Client: The target is the 16S rRNA (guanine(966)-N(2))-methyltransferase RsmD from Mycoplasmatota.

Target sequence: MKIIAGKYKNKKLISFSKNTKPTASMVLEAVFNMLYTIDGIVLDLFAGSGQYGFEALSRGASFVYFNDVDKEAYRSLLVNKSNLKLKNELKITQLDYLEALKYYRKKTLFFEIVFLDPPYQFNDEMIAELLDQVSLVSKTIVLERAKKSSVITISNKKIIKEKNYGKKKIIIYQ

Starting minibinder: QDLSELLEILKEVFKNLSDENFKAFYEMYFGEDSGDFSPEDFKEKVESDSSDDETIEKLFDALIKALEKENERDDERIRQ

Predicted starting complex, target first:
């Protein structure tokens, strides 16, 4: 896996998780093209190897919070941070996503962009609750789901993009 | 999990490892201060000695612990 553009273009990202498939570079590039400008504080809540969060750092995010409950994902994030020689530009946690959201609330954080690539076992009710919580602390939400997943609306943000890329559906709320 | 893949990851990590994190790794792995021993000197030794599964896994474990220690200084209250 490689970072596509920006300060860390072509730098390698590694993943120790054998059951997690990386997001295709075509999907990542399409997402960041739809976002245009990347700045401010970003959240990668189900980070995996950190493809979304590290791409955001490369493209101008000032700070990224990475979270993943999975130990091998957490280890991947630590190694990728080290390989990119990053120190003060990010924070990595290994928390359940609800505990991570509590942590961000305690810090009174507001995110320019939140990337949500939850496990596909998340049902529509879990996604709706997740979106409700995240929408209160963010400007833009990028949700990645399986192509045949339902499109869930939230009351305080509009869907500004909805696109399929292969077997994936990308929904952007703003 | 593939030993060959893990060795390649270790080489890449040591290539990019900060002096602070190398010292932490060295203490985790050997139980003593690195002194003047450099990441480059150690990289050369790893390449010559590391065909043994147990050695590679121990090197990896020590490296991860060093990186975790750096990360813990920033958020001790919620570290898992």
């Amino acid at each position: 896996m490689k970072i596509i553009a920006g300060k860390y273009k072509n730098k390698k990202l590694i993943s120790f998780s054998k059951n997690t498939k990386p997001t295709a570079s075509m999907v990542l590039e399409a997402v960041f093209n739809m976002l245009y400008t990347i700045d401010g504080i970003v959240l990668d809540l189900f980070a995996g190897s950190g493809q979304y969060g590290f791409e955001a750092l490369s493209r101008g995010a000032s700070f990224v919070y990475f979270n993943d409950v999975d130990k091998e994902a957490y280890r991947s994030l630590l190694v990728n941070k080290s390989n990119l020689k990053l120190k003060n530009e990010l924070k990595i946690t290994q928390l359940d996503y609800l505990e991570a959201l509590k942590y961000y609330r305690k810090k009174t954080l507001f995110f320019e962009i939140v990337f949500l690539d939850p496990p596909y076992q998340f049902n529509d009710e879990m996604i709706a609750e997740l979106l409700d919580q995240v929408s209160l602390v963010s400007k833009t939400i990028v949700l990645e789901r399986a192509k045949k997943s339902s499109v869930i609306t939230i009351s305080n943000k509009k869907i500004i993009k909805e696109k399929n890329y292969g077997k994936k559906k990308i929904i952007i709320y703003q | 999990q593939d030993l060959s893949e893990l060795l390649e990851i270790l080489k890449e990590v040591f290539k990019n490892l900060s002096d602070e994190n190398f010292k932490a790794f060295y203490e985790m792995y050997f139980g003593e201060d690195s002194g003047d021993f450099s990441p480059e000197d150690f990289k050369e030794k790893v390449e010559s000695d590391s065909s043994d599964d147990e050695t590679i896994e121990k090197l990896f474990d020590a490296l991860i612990k060093a990186l975790e220690k750096e990360n813990e200084r920033d958020d001790e209250r919620i570290r898992q």

Consultant: All structures and outcomes here are computed, so the verdicts reflect predictions, not measured affinities.

Client: The first candidate has L17→I, E44→K and R79→D. Binder L17 grazes target S82, and the other two make no steady contact. How does it fare?

Consultant: It is a better predicted binder, and becomes the incumbent with all three swaps. I17 and K44 have no steady partners, but D79 forms salt bridges with target K91 and K107 and hydrogen-bonds to Y103 and K107. An acid probably suits these lysines better than arginine does, though no swap is isolated.

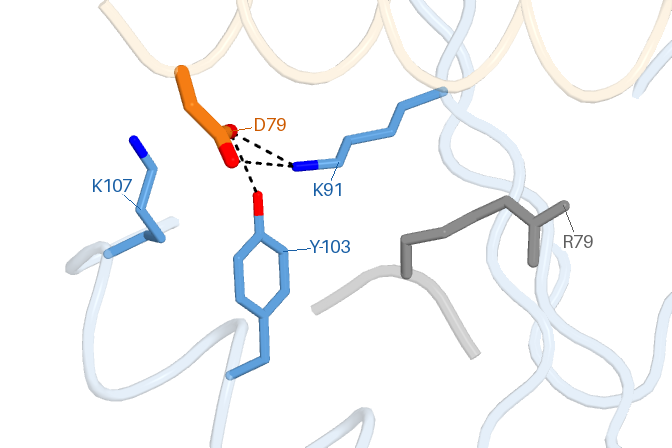
R79→D near target K91, Y103 and K107, with the old binder laid onto the new pose, the old side chain gray, the new orange and target residues blue. The close-ups each come from a single predicted structure, whose polar contacts are dashed; the description keeps to bonds found in a majority of the models.

Client: What about Q1→M and N71→V? Q1 touches target F16, while N71 packs against target L78 and hydrogen-bonds to Y74, K81 and the I92 backbone.

Consultant: That comes out far behind in the prediction. M1 still touches F16, and V71 rests against L78 and K81. Valine's side chain cannot hydrogen-bond, so losing the asparagine's network is the likely cost.

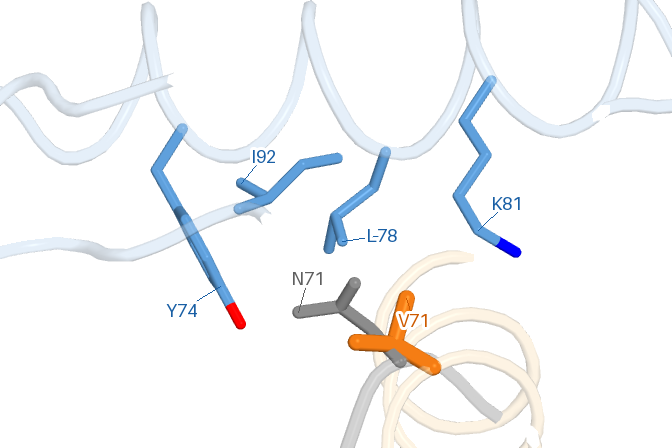
N71→V beside target Y74, L78, K81 and I92.

Client: And L6→R, L67→I and E68→K? L6 brushes target F16, L67 lies against target L78, V79 and S82, and E68 meets L78.

Consultant: This is a much poorer predicted binder. R6 approaches the like charge of target R75, I67 loses V79, and K68 keeps L78. Binder N71 also loses two hydrogen bonds. Added positive charge on a basic surface and altered packing could both contribute.

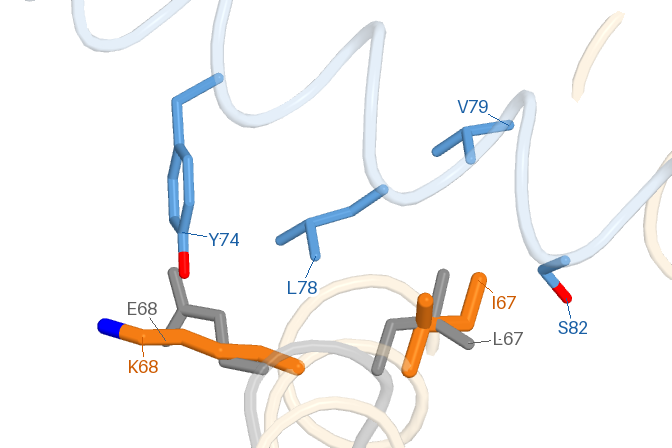
L67→I and E68→K with target Y74, L78, V79 and S82.

Client: Suppose we take L67→F with D79→Y, changing that same leucine and the acid held by target K91, Y103 and K107?

Consultant: The prediction is about level, so the incumbent stays. F67 keeps the leucine's three partners, while Y79 only packs against Y103. Binder D75 gains a salt bridge to target K91, perhaps offsetting those lost.

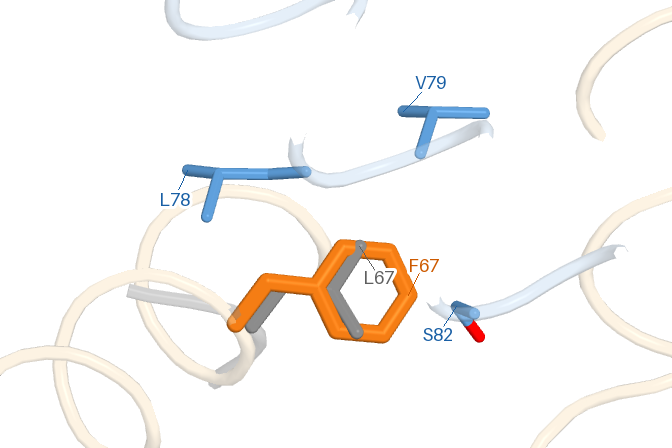
L67→F against target L78, V79 and S82.

Client: How about V13→I and N21→L? Both old residues skim target S82, and V13 also skims V79 and N83.

Consultant: The prediction hardly moves. The replacements make the same faint contacts, so extra hydrophobic bulk seems to find little use here.

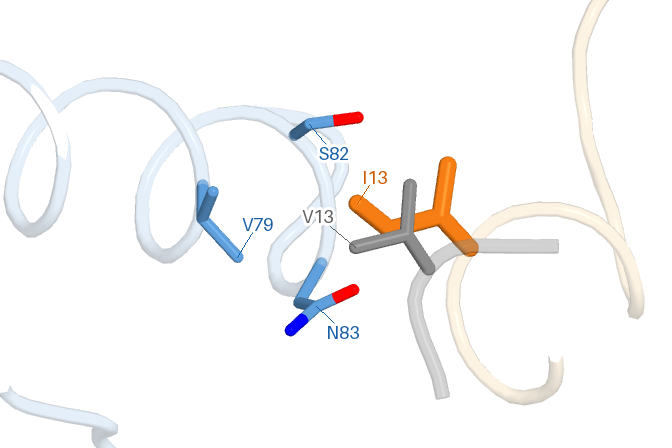
V13→I near target V79, S82 and N83.

Client: Take F60→S, E68→L and D79→L. F60 sits against target F16, E68 against target L78, and D79 among the lysines.

Consultant: The candidate falls far behind in the prediction. It has no reliable pose, so its contacts can't be read. Removing an aromatic contact and salt bridges together may be too costly.

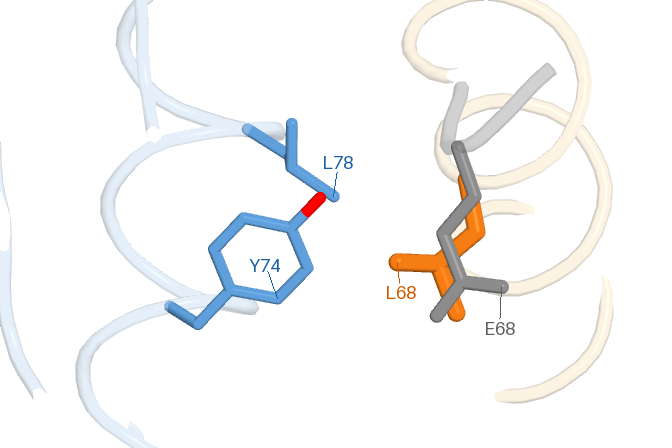
E68→L with target Y74 and L78.

Client: What of N21→H, D75→N and I78→M? The old residues touch target S82 faintly, K91 and F63, respectively.

Consultant: That makes a poorer predicted binder. H21 has no steady contact, N75 adds a hydrogen bond to the target's I92 backbone, and M78 also reaches target N88 and L90. Binder N16 and D74 lose contacts, but the cause of the drop is unclear.

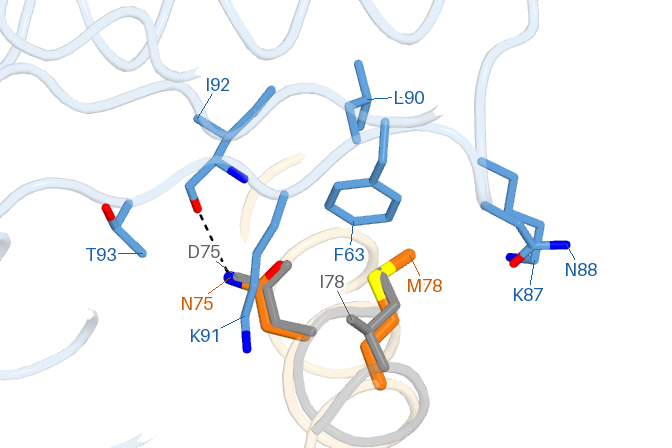
I78→M and D75→N among target F63, K87, N88, L90, K91, I92 and T93.

Client: And N16→G, F60→E and I78→L? N16 packs against target N83 and hydrogen-bonds to K85, F60 meets target F16, and I78 meets F63.

Consultant: Predicted binding is much poorer. G16 only grazes K85, E60 touches F16 and pairs with target R75, and L78 adds target N88. Binder N71 and D79 lose hydrogen bonds. The new salt bridge may be a poor trade for the aromatic ring and the asparagine's contacts.

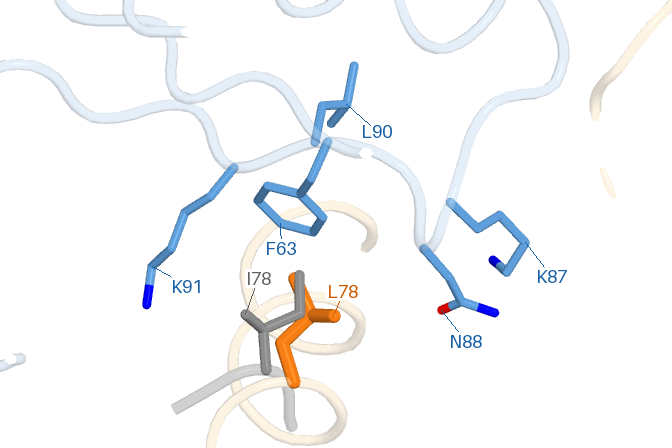
I78→L near target F63, K87, N88, L90 and K91.

Client: What if F60→E comes with V13→T and I64→F? F60 rests on target F16, V13 is marginal, and I64 lies against target R75.

Consultant: It comes out far behind in the prediction. T13 makes a backbone hydrogen bond with target N83, and F64 spreads over F16, R75 and V79, but E60 has no steady partner. A ring at 64 apparently doesn't replace the one at 60.

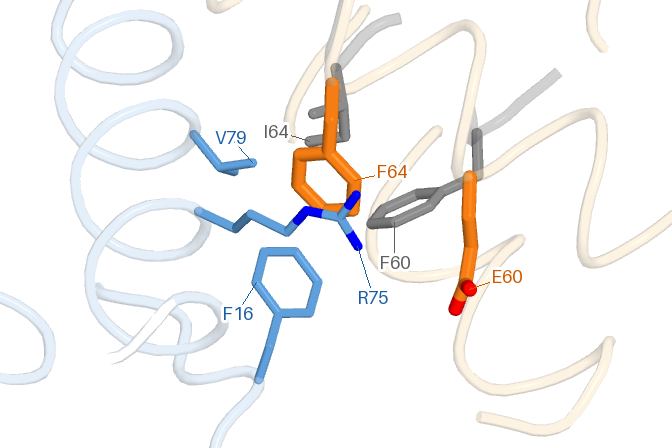
I64→F and F60→E with target F16, R75 and V79.

Client: Consider F60→V, E68→Y and R77→K. F60 and E68 touch target F16 and L78; R77 hydrogen-bonds to target N88, close to the like-charged K87.

Consultant: The result is a far poorer predicted binder. V60 still touches F16, Y68 shifts to target Y74, and K77 loses steady contact. Every candidate so far without F60 drops steeply, suggesting its ring matters, although other swaps always accompany it.

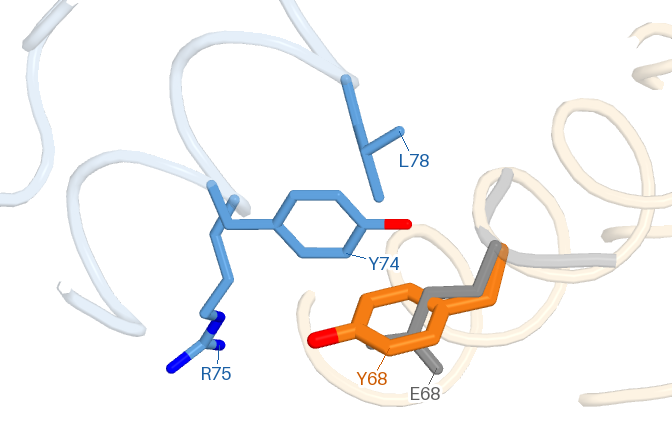
E68→Y beside target Y74, R75 and L78.

Client: How do Q1→N, D75→N and I78→R do? The originals contact target F16, K91 and F63, in that order.

Consultant: They finish about even with the incumbent in the prediction. N1 lets go of F16, N75 hydrogen-bonds with target K91 and I92, and R78 keeps F63. Position 1 looks dispensable, which points toward N71→V as the cause of that earlier drop.

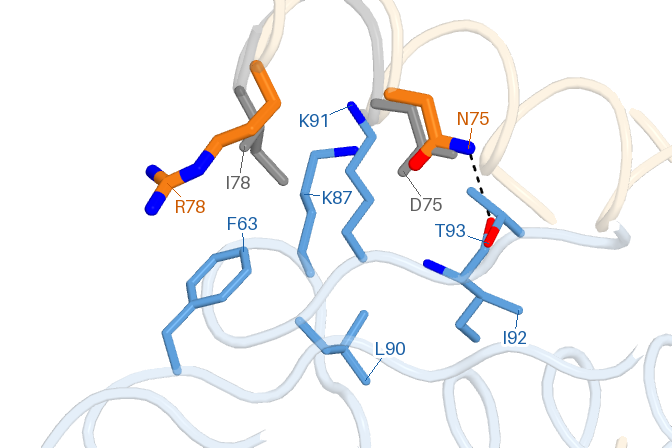
I78→R and D75→N with target F63, K87, L90, K91, I92 and T93.

Client: And E68→M with E70→A? E68 lies against target L78, and E70 forms a salt bridge with target K87.

Consultant: This pair comes out ahead in the prediction and joins the incumbent. M68 covers both target Y74 and L78, while A70 has no steady partner. Flexible, nonpolar methionine may fit that patch well, but the credit can't be divided.

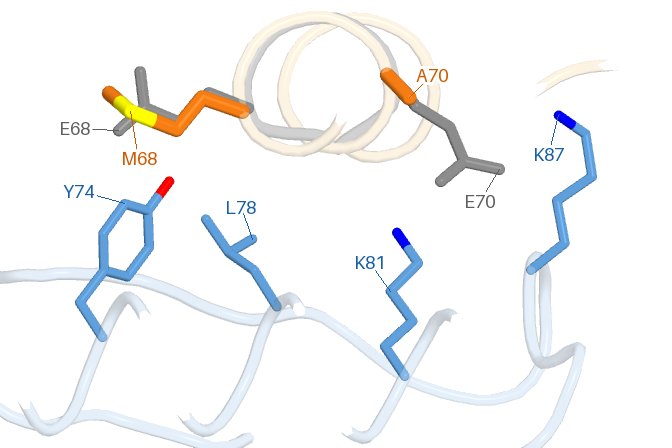
E68→M and E70→A near target Y74, L78, K81 and K87.

Client: What happens with I64→Q and D74→N? I64 leans on target R75, and D74 now forms salt bridges with target K81 and K87.

Consultant: The candidate is a much poorer predicted binder, with no trustworthy pose. Losing hydrophobic packing, the charge facing two lysines, or both could explain it.

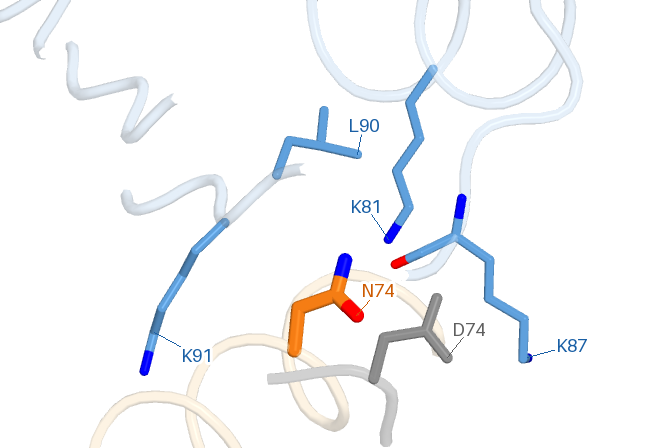
D74→N near target K81, K87, L90 and K91, with the variant laid onto the earlier design's pose.

Client: And E12→Y, V13→M and D74→Y? E12 brushes target N83, V13 brushes V79 and N83, and D74 holds those two lysines.

Consultant: It comes out behind in the prediction. Y12 packs against target K12 and N83, and M13 against V79. Binder Y74 meets target N88 and hydrogen-bonds to the L90 backbone. These additions probably don't repay the lost salt bridges.

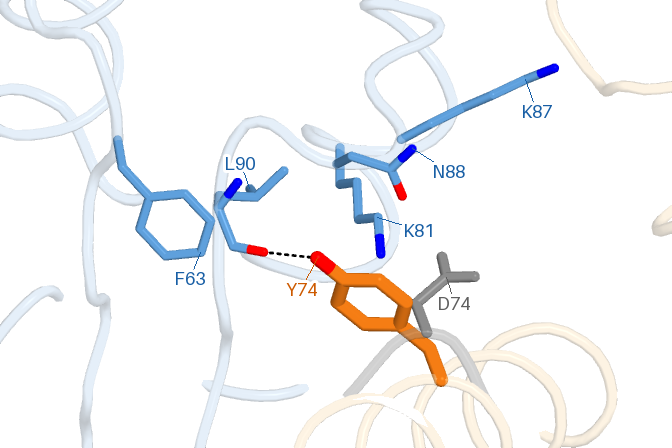
D74→Y among target F63, K81, K87, N88 and L90.

Client: What about L59→I, I64→L and D75→N? L59 has no steady contact, I64 touches target R75, and D75 touches target K91.

Consultant: This is a better predicted binder, and the incumbent takes all three. I59 stays out of contact, L64 keeps R75, and N75 keeps K91 while hydrogen-bonding to the target's I92 backbone. That bond may help, but it also appears in candidates that don't improve, so the other swaps may matter.

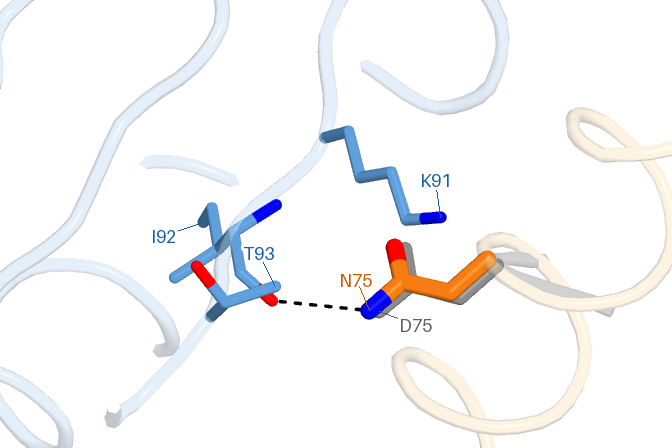
D75→N beside target K91, I92 and T93.

Client: Suppose M68→E comes with I78→L? M68 covers target Y74 and L78, and I78 meets target F63.

Consultant: Predicted binding is essentially unchanged, and the incumbent stands. E68 loses Y74, while binder L78 keeps F63 and adds target K91. Methionine may matter less than it first seems.

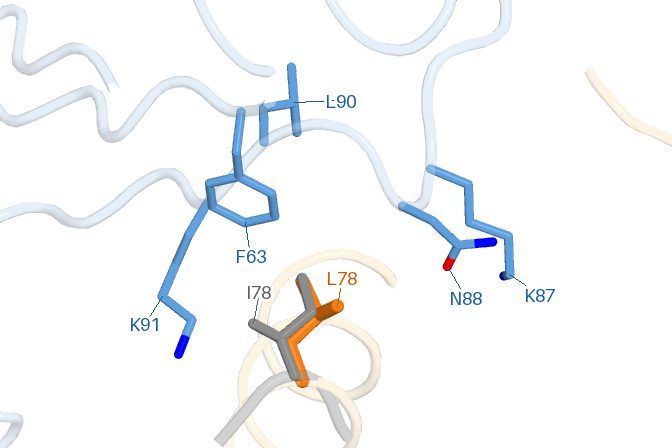
I78→L with target F63, K87, N88, L90 and K91.

Client: And I9→L, K11→V and M68→E? I9 packs against target I14 and F16, K11 has no steady partner, and M68 covers target Y74 and L78.

Consultant: It is roughly a tie in the prediction, so none is kept. L9 retains only F16, and V11 makes no steady contact. E68 keeps L78 and pairs with target R75, possibly compensating for the lost packing.

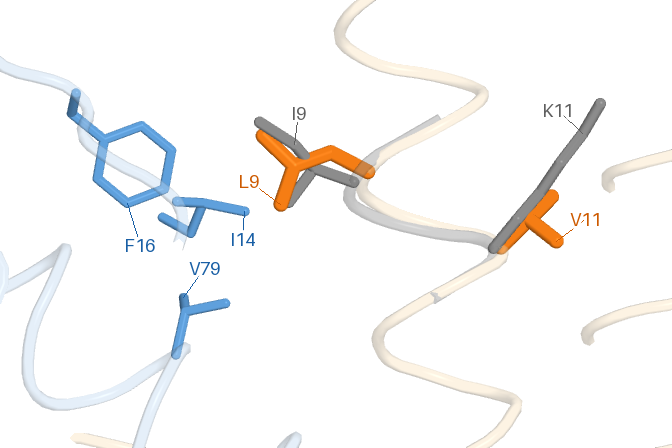
I9→L and K11→V near target I14, F16 and V79.

Client: Which design is best overall?

Consultant: The incumbent, with L17→I, E44→K, L59→I, I64→L, E68→M, E70→A, D75→N and R79→D. It is a far better predicted binder than the start, with a confidently modelled interface.

Its sequence: QDLSELLEILKEVFKNISDENFKAFYEMYFGEDSGDFSPEDFKKKVESDSSDDETIEKIFDALLKALMKANERDNERIDQ

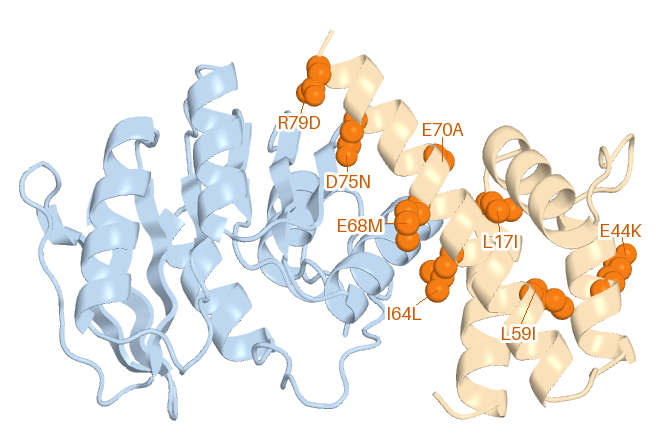
The whole final complex, with the target pale blue, the binder pale orange and side chains that differ from the start as orange spheres.

Client: So what does this target want?

Consultant: The predictions favor a fourth binder helix that combines nonpolar packing with a polar end. Binder F60, alongside I9, covers target F16. Leucine or isoleucine at 64 lies against target R75, and leucine or phenylalanine at 67 meets target L78, V79 and S82. Position 68 accepts methionine or glutamate.

Further along, they favor asparagine at 71 for hydrogen bonds to target Y74, K81 and I92, and aspartate at 74 for target K81 and K87. Asparagine at 75 suits the target's I92 backbone, and aspartate at 79 suits K91 and K107, though both appear replaceable.

They argue against replacing F60, removing the hydrogen bonds at 71 or the charge at 74, and adding positive charge near target R75. Since swaps always come in groups, each preference is an inference.